# Substitutions in a nanobody directed at the sulfur carrier protein CysO

Target, sulfur carrier protein CysO: MSVTVSIPTILRPHTGGEKRVTASGDTLEAVISDLEANYSGISERLVDPANPGKLHRFVNIYVNDEDVRFSGGLATEIADGDSVTILPAVAGG

Starting binder, a nanobody (VHH): QLQLVESGGGLVQAGGSMRLSCAASRNIEDYLVGWHRQAPGKQRELVAKIDGDLPVYADSVKGRFTISRDNTKNTVYLQMNSLKVEDTAVYYCAAHNHRTEVAYWGQGTQVTVSS

Residues are numbered sequentially along each chain, not by an antibody scheme. All structures were modelled, so every effect on binding should be read as a prediction, not a measurement.

The site on CysO comprised helical Arg69 and Phe70, strand residues Asn60 and Tyr62, and loop residues Lys54, Asp65, Glu66, Asp67, Ala89, Val90, Gly92 and Gly93. The starting nanobody surrounded target Phe70 with Leu32 of CDR1, Ala94, His96 and Ala103 of CDR3, and framework residues His36, Leu46 and Trp105. Binder His36 also hydrogen-bonded to target Glu66, Lys49 of CDR2 engaged target Tyr62 and Asp67, and Arg99 and Glu101 of CDR3 met target Lys54. Each design was made from the running best and compared with it.

## D51S

Replacing Asp51 of CDR2 with serine had a strongly negative predicted effect. The aspartate had only grazed target Arg57, yet the variant could not be placed reliably on CysO. Lost attraction between opposite charges may have contributed, although so marginal a contact does not establish the cause.

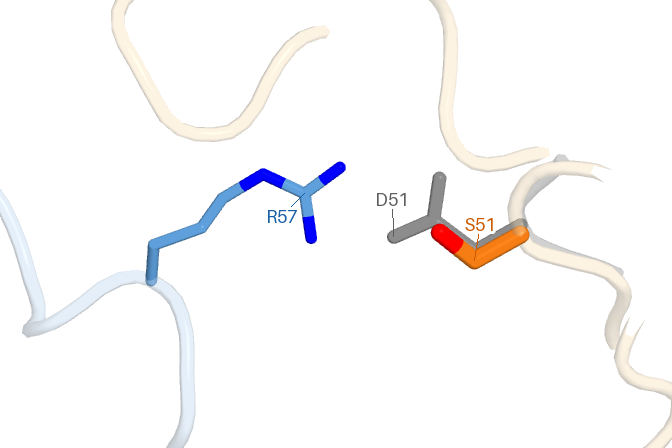
D51S laid onto the earlier pose near target Arg57, with the old side chain gray, the new one orange and target residues blue. Throughout, dashed lines are the polar contacts of just the one model drawn; the text follows the consensus of the predictions, so the two can differ.

## H98Y

The design carrying H98Y in CDR3 ranked far worse than the starting nanobody. His98 had made glancing contact with target Lys54, Arg57 and Arg69, whereas tyrosine left the binding orientation uncertain. The larger ring may have been hard to accommodate among these long side chains.

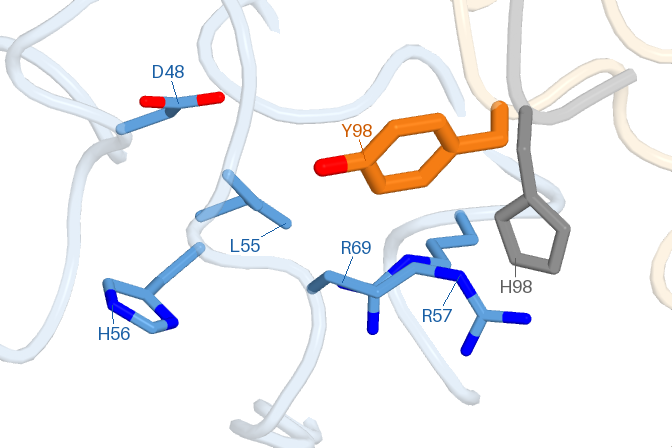
H98Y superimposed on the earlier pose, with target Asp48, Leu55, His56, Arg57 and Arg69.

## A103V

With A103V in CDR3, computed binding went up sharply, and this design became the running best. Both alanine and valine lay against target Phe70, but valine has two more methyl groups and probably filled the space beside the aromatic ring more completely. The gain came despite the loss of a hydrogen bond from binder His96 to the backbone of target Arg69.

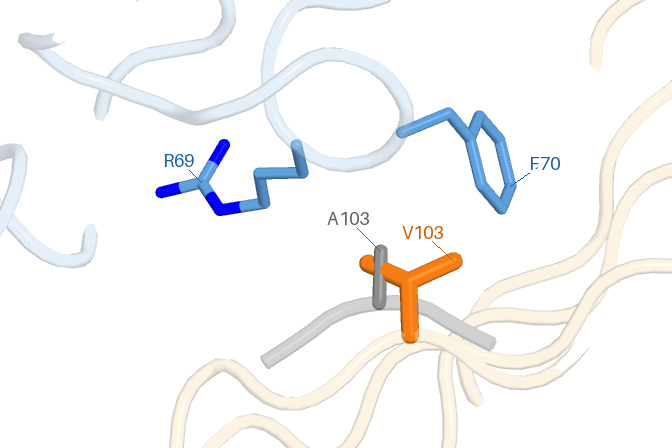
A103V beside target Arg69 and Phe70.

## K49W

Tryptophan in place of Lys49 in CDR2 was predicted to be very harmful. The lysine had rested against target Tyr62, hydrogen-bonded to it and formed a salt bridge with target Asp67. No dependable complex emerged for the variant, plausibly because a bulky, neutral indole could not reproduce this charged arrangement.

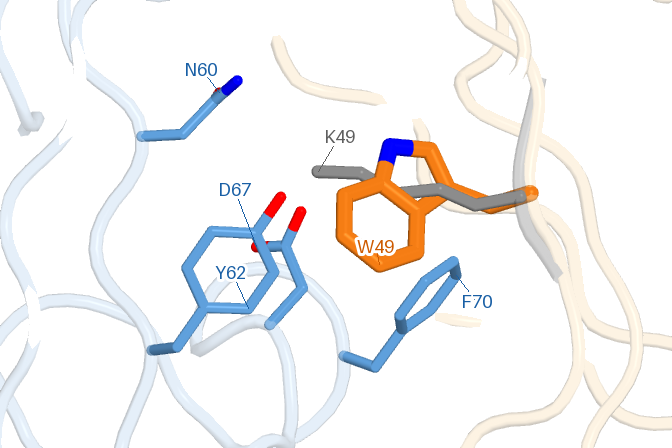
K49W overlaid on the earlier pose, with target Asn60, Tyr62, Asp67 and Phe70.

## K49Q

Glutamine at the same position was expected to reduce affinity greatly. It is flexible and can donate hydrogen bonds, yet it gave no trustworthy model to replace the one in which lysine engaged target Tyr62 and Asp67. Since both a large aromatic and a slim polar residue failed, the positive charge and reach of lysine were probably what mattered.

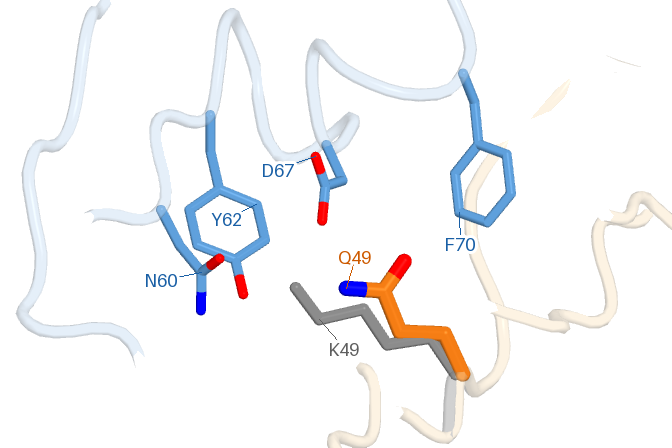
K49Q placed on the earlier pose, with target Asn60, Tyr62, Asp67 and Phe70.

## R99Y

Computed binding fell steeply when Arg99 of CDR3 became tyrosine. The arginine had been linked to target Lys54 by a backbone hydrogen bond, while the variant's placement was unresolved. Tyrosine has the same backbone groups, so its ring may instead have disturbed the shape or fit of the loop.

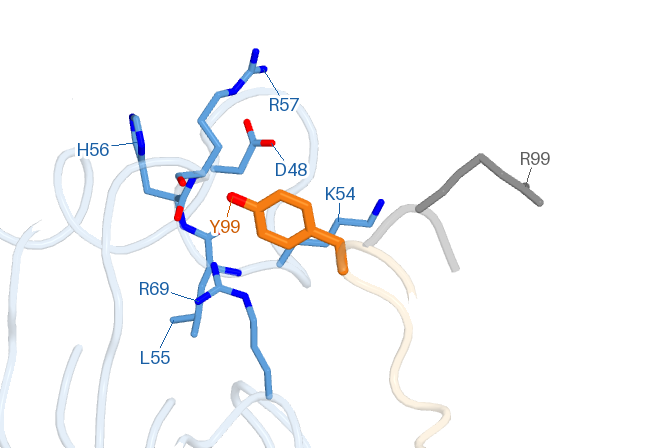
R99Y laid onto the earlier pose, among target residues including Lys54, Arg57 and Arg69.

## V33P

The CDR1 substitution V33P ranked far worse than the running best. Val33 had only brushed target Phe70, and the proline design could not be positioned with confidence. Proline restricts the backbone and lacks an amide hydrogen, so distortion of the nanobody seemed a likelier cause than the loss of that contact.

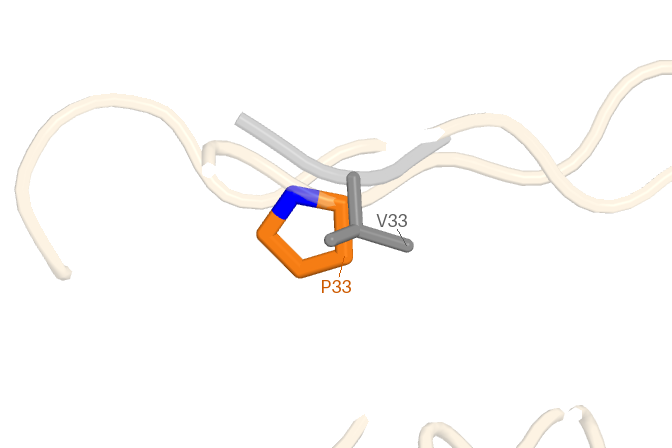
V33P superimposed on the earlier pose, with no target residue near enough to draw.

## G34N

Asparagine in place of Gly34 in CDR1 had a large negative predicted effect. The glycine had sat just within reach of target Phe70, and no reliable binding mode was found after the substitution. A side chain here may have crowded the space occupied by the target's ring.

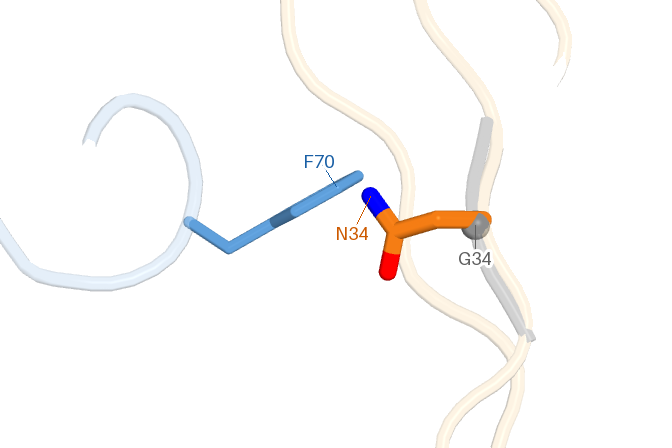
G34N overlaid on the earlier pose beside target Phe70.

## R99E

The R99E design ranked better and became the running best, now carrying R99E/A103V. Glutamate kept the backbone hydrogen bond that arginine had made with target Lys54, and neighbouring binder His98 gained one to the same residue. A negative side chain plausibly suited the surroundings of this lysine better than a positive one, although no salt bridge was seen. The tyrosine result suggested that merely removing the positive charge was insufficient.

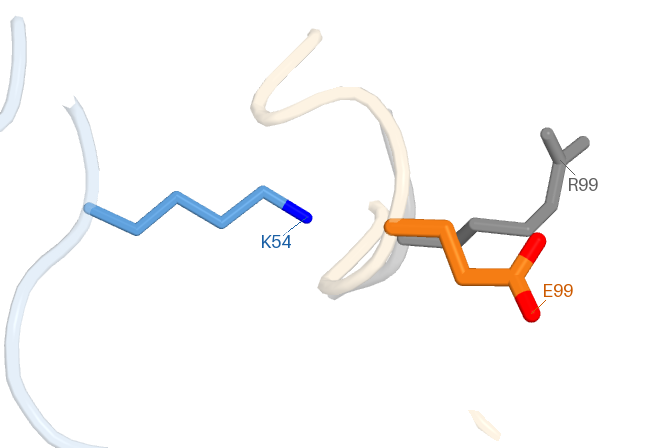
R99E beside target Lys54.

## H96I

Exchanging His96 of CDR3 for isoleucine was predicted to be strongly harmful. Isoleucine still lay against target Arg69 and Phe70, as histidine had, but contacts changed elsewhere. Binder Leu46 lost its packing with target Phe70, binder Lys49 its hydrogen bond to target Tyr62, and binder His98 its backbone bond to target Lys54.

Binder Arg44 gained a salt bridge with target Glu66, while binder Glu45 came up against the like-charged target Asp65. Replacing a flat ring with a branched side chain apparently shifted the whole interface, at a cost the new salt bridge did not repay.

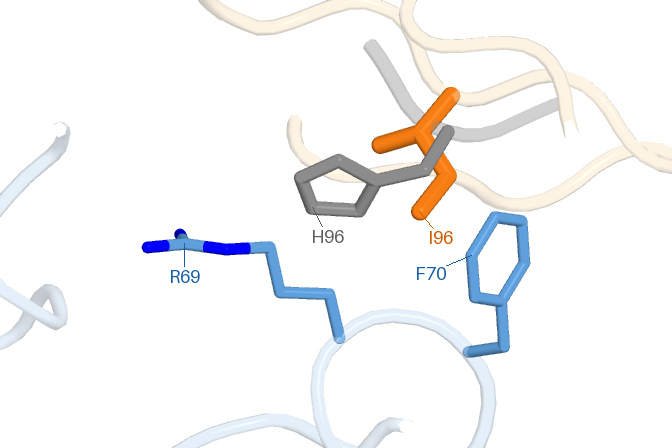
H96I with target Arg69 and Phe70.

## G52R

G52R in CDR2 was predicted to be harmless but brought no gain, and it was not carried forward. Neither glycine nor arginine contacted the target consistently. The backbone hydrogen bond between binder His98 and target Lys54 disappeared, suggesting that this bond alone counted for little.

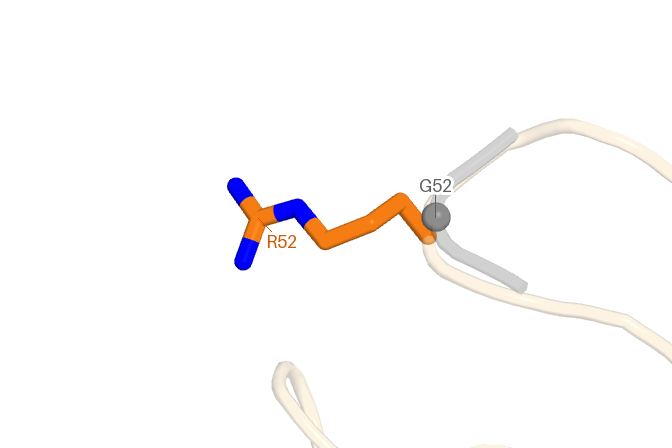
G52R, with no target residue close enough to be shown.

## V103A

Returning Val103 to alanine sent computed binding down sharply. Alanine still touched target Phe70, and binder Trp105 gained a hydrogen bond to that residue's backbone, while binder His98 lost its backbone bond to target Lys54. The reversal confirmed the preference for valine with Glu99 present, and again suggested that fuller nonpolar packing outweighed a hydrogen bond.

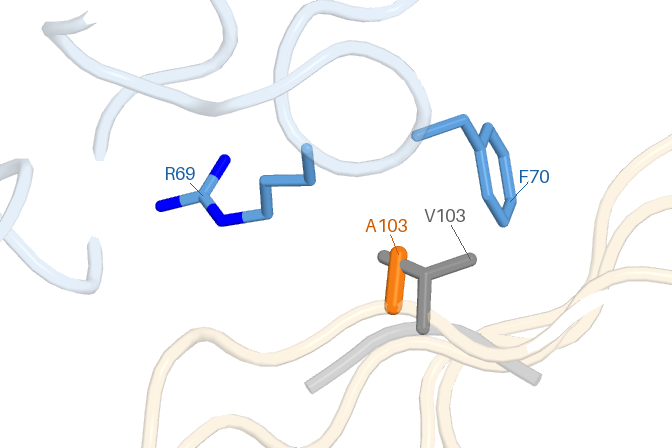
V103A beside target Arg69 and Phe70.

## L54V

Shortening Leu54 of CDR2 to valine left computed binding about the same, and the running best kept its leucine. That side chain had leaned on target Val90, whereas valine only skimmed target Ala91. Packing against this loop near the target's C-terminus therefore appeared to contribute little.

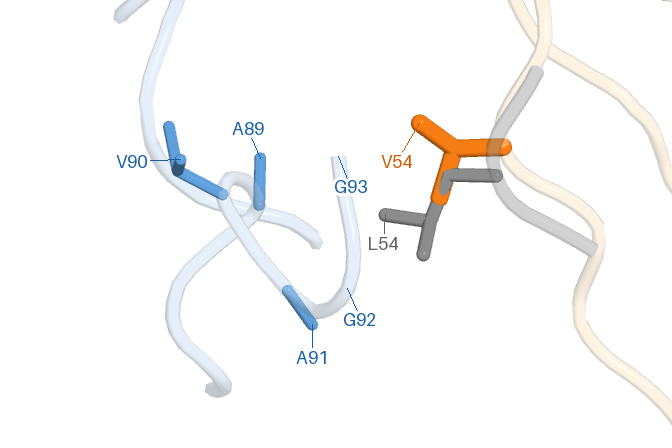
L54V with target Ala89, Val90, Ala91, Gly92 and Gly93.

## A95F

The design with A95F in CDR3 ranked worse. Ala95 had been in marginal contact with target Phe70, but phenylalanine made no lasting contact with CysO, and the backbone bond from binder His98 to target Lys54 was lost. The ring thus added no packing across the interface and may have perturbed the base of the loop.

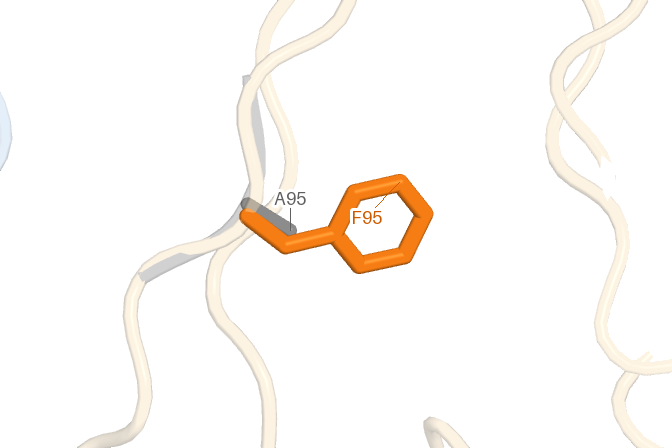
A95F, with no target residue within drawing distance.

## G34Q

Glutamine at binder position 34 was expected to reduce affinity severely. Where glycine had lightly touched target Phe70, the variant yielded no credible arrangement of the two proteins. Together with G34N, this suggested too little room for a side chain, or at least a poor environment for a polar amide.

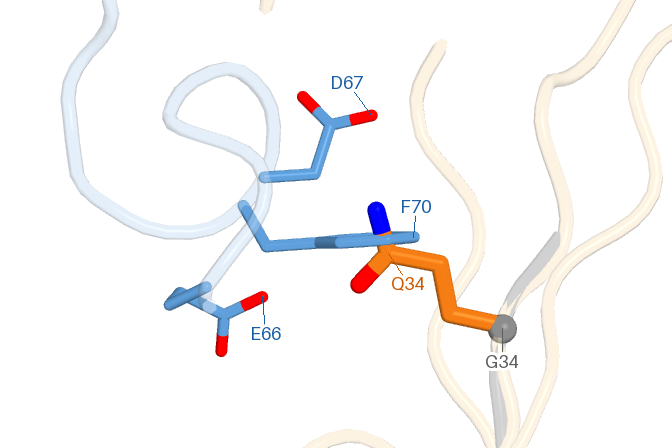
G34Q laid onto the earlier pose, with target Glu66, Asp67 and Phe70.

## L32H

The predicted effect of L32H in CDR1 was strongly negative. Leucine had nestled against target Arg69 and Phe70, and with histidine the complex could no longer be modelled with confidence. The more polar, planar side chain probably matched this surface less well.

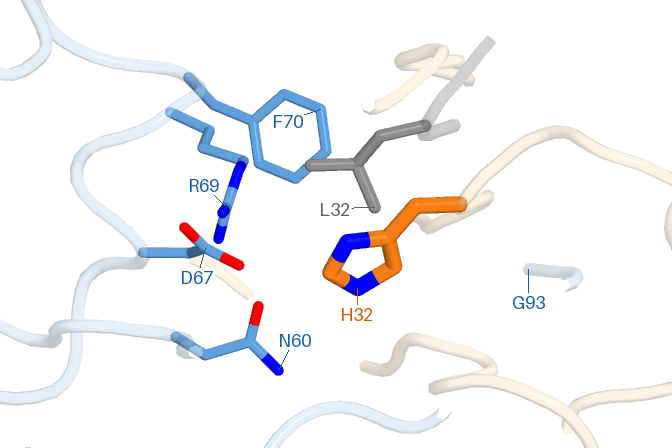
L32H with target Asn60, Asp67, Arg69, Phe70 and Gly93.

## L32I

Isoleucine in place of binder Leu32 also ranked far worse. The packing against target Arg69 and Phe70 gave way to an uncertain placement, even though the two residues are equal in size and similarly hydrophobic. Because isoleucine branches closer to the backbone, both substitutions here pointed to a need for leucine's particular shape.

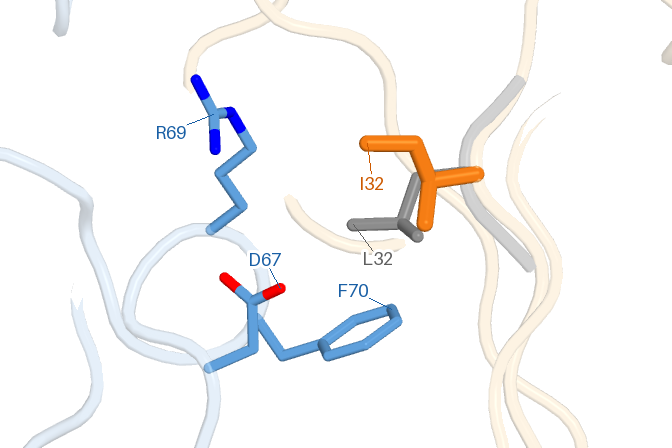
L32I superimposed on the earlier pose, with target Asp67, Arg69 and Phe70.

## R99E/A103V and the preferences of the site

The best design overall carried R99E/A103V. It ranked far better than the starting nanobody, and its interface was predicted with confidence.

Final sequence: QLQLVESGGGLVQAGGSMRLSCAASRNIEDYLVGWHRQAPGKQRELVAKIDGDLPVYADSVKGRFTISRDNTKNTVYLQMNSLKVEDTAVYYCAAHNHETEVVYWGQGTQVTVSS

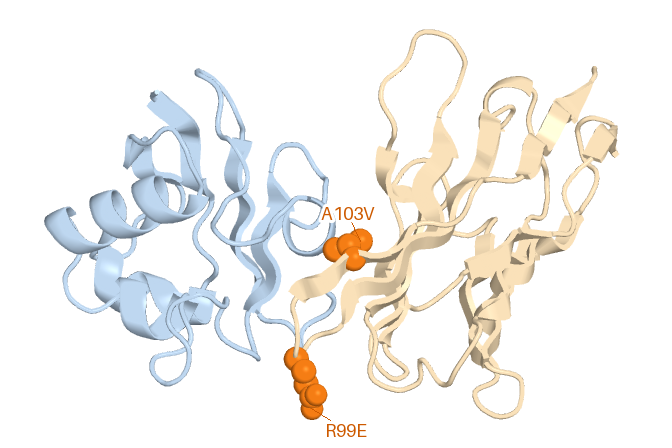
The whole final complex, with CysO pale blue, the nanobody pale orange and the substituted side chains Glu99 and Val103 as orange spheres.

The predictions favored a closely fitted pocket for target Phe70, lined by binder Leu32, His36, Leu46, Ala94, His96 and Val103. Valine was preferred to alanine at 103, but hydrophobicity alone was insufficient, since isoleucine could replace neither Leu32 nor His96. Around this pocket, they favored lysine at binder position 49 for target Tyr62 and Asp67, and glutamate at 99 near target Lys54. The contacts of binder His36 with target Glu66 and binder Glu101 with target Lys54 were retained but never tested by substitution.

The predictions argued against amide side chains at binder Gly34, proline at 33, large aromatic replacements at 95, 98 and 99, and serine in place of Asp51. Several of these positions scarcely met CysO, so sparse contact did not mean freedom to change. Binder positions 52 and 54 each tolerated the one substitution tried, without any predicted benefit.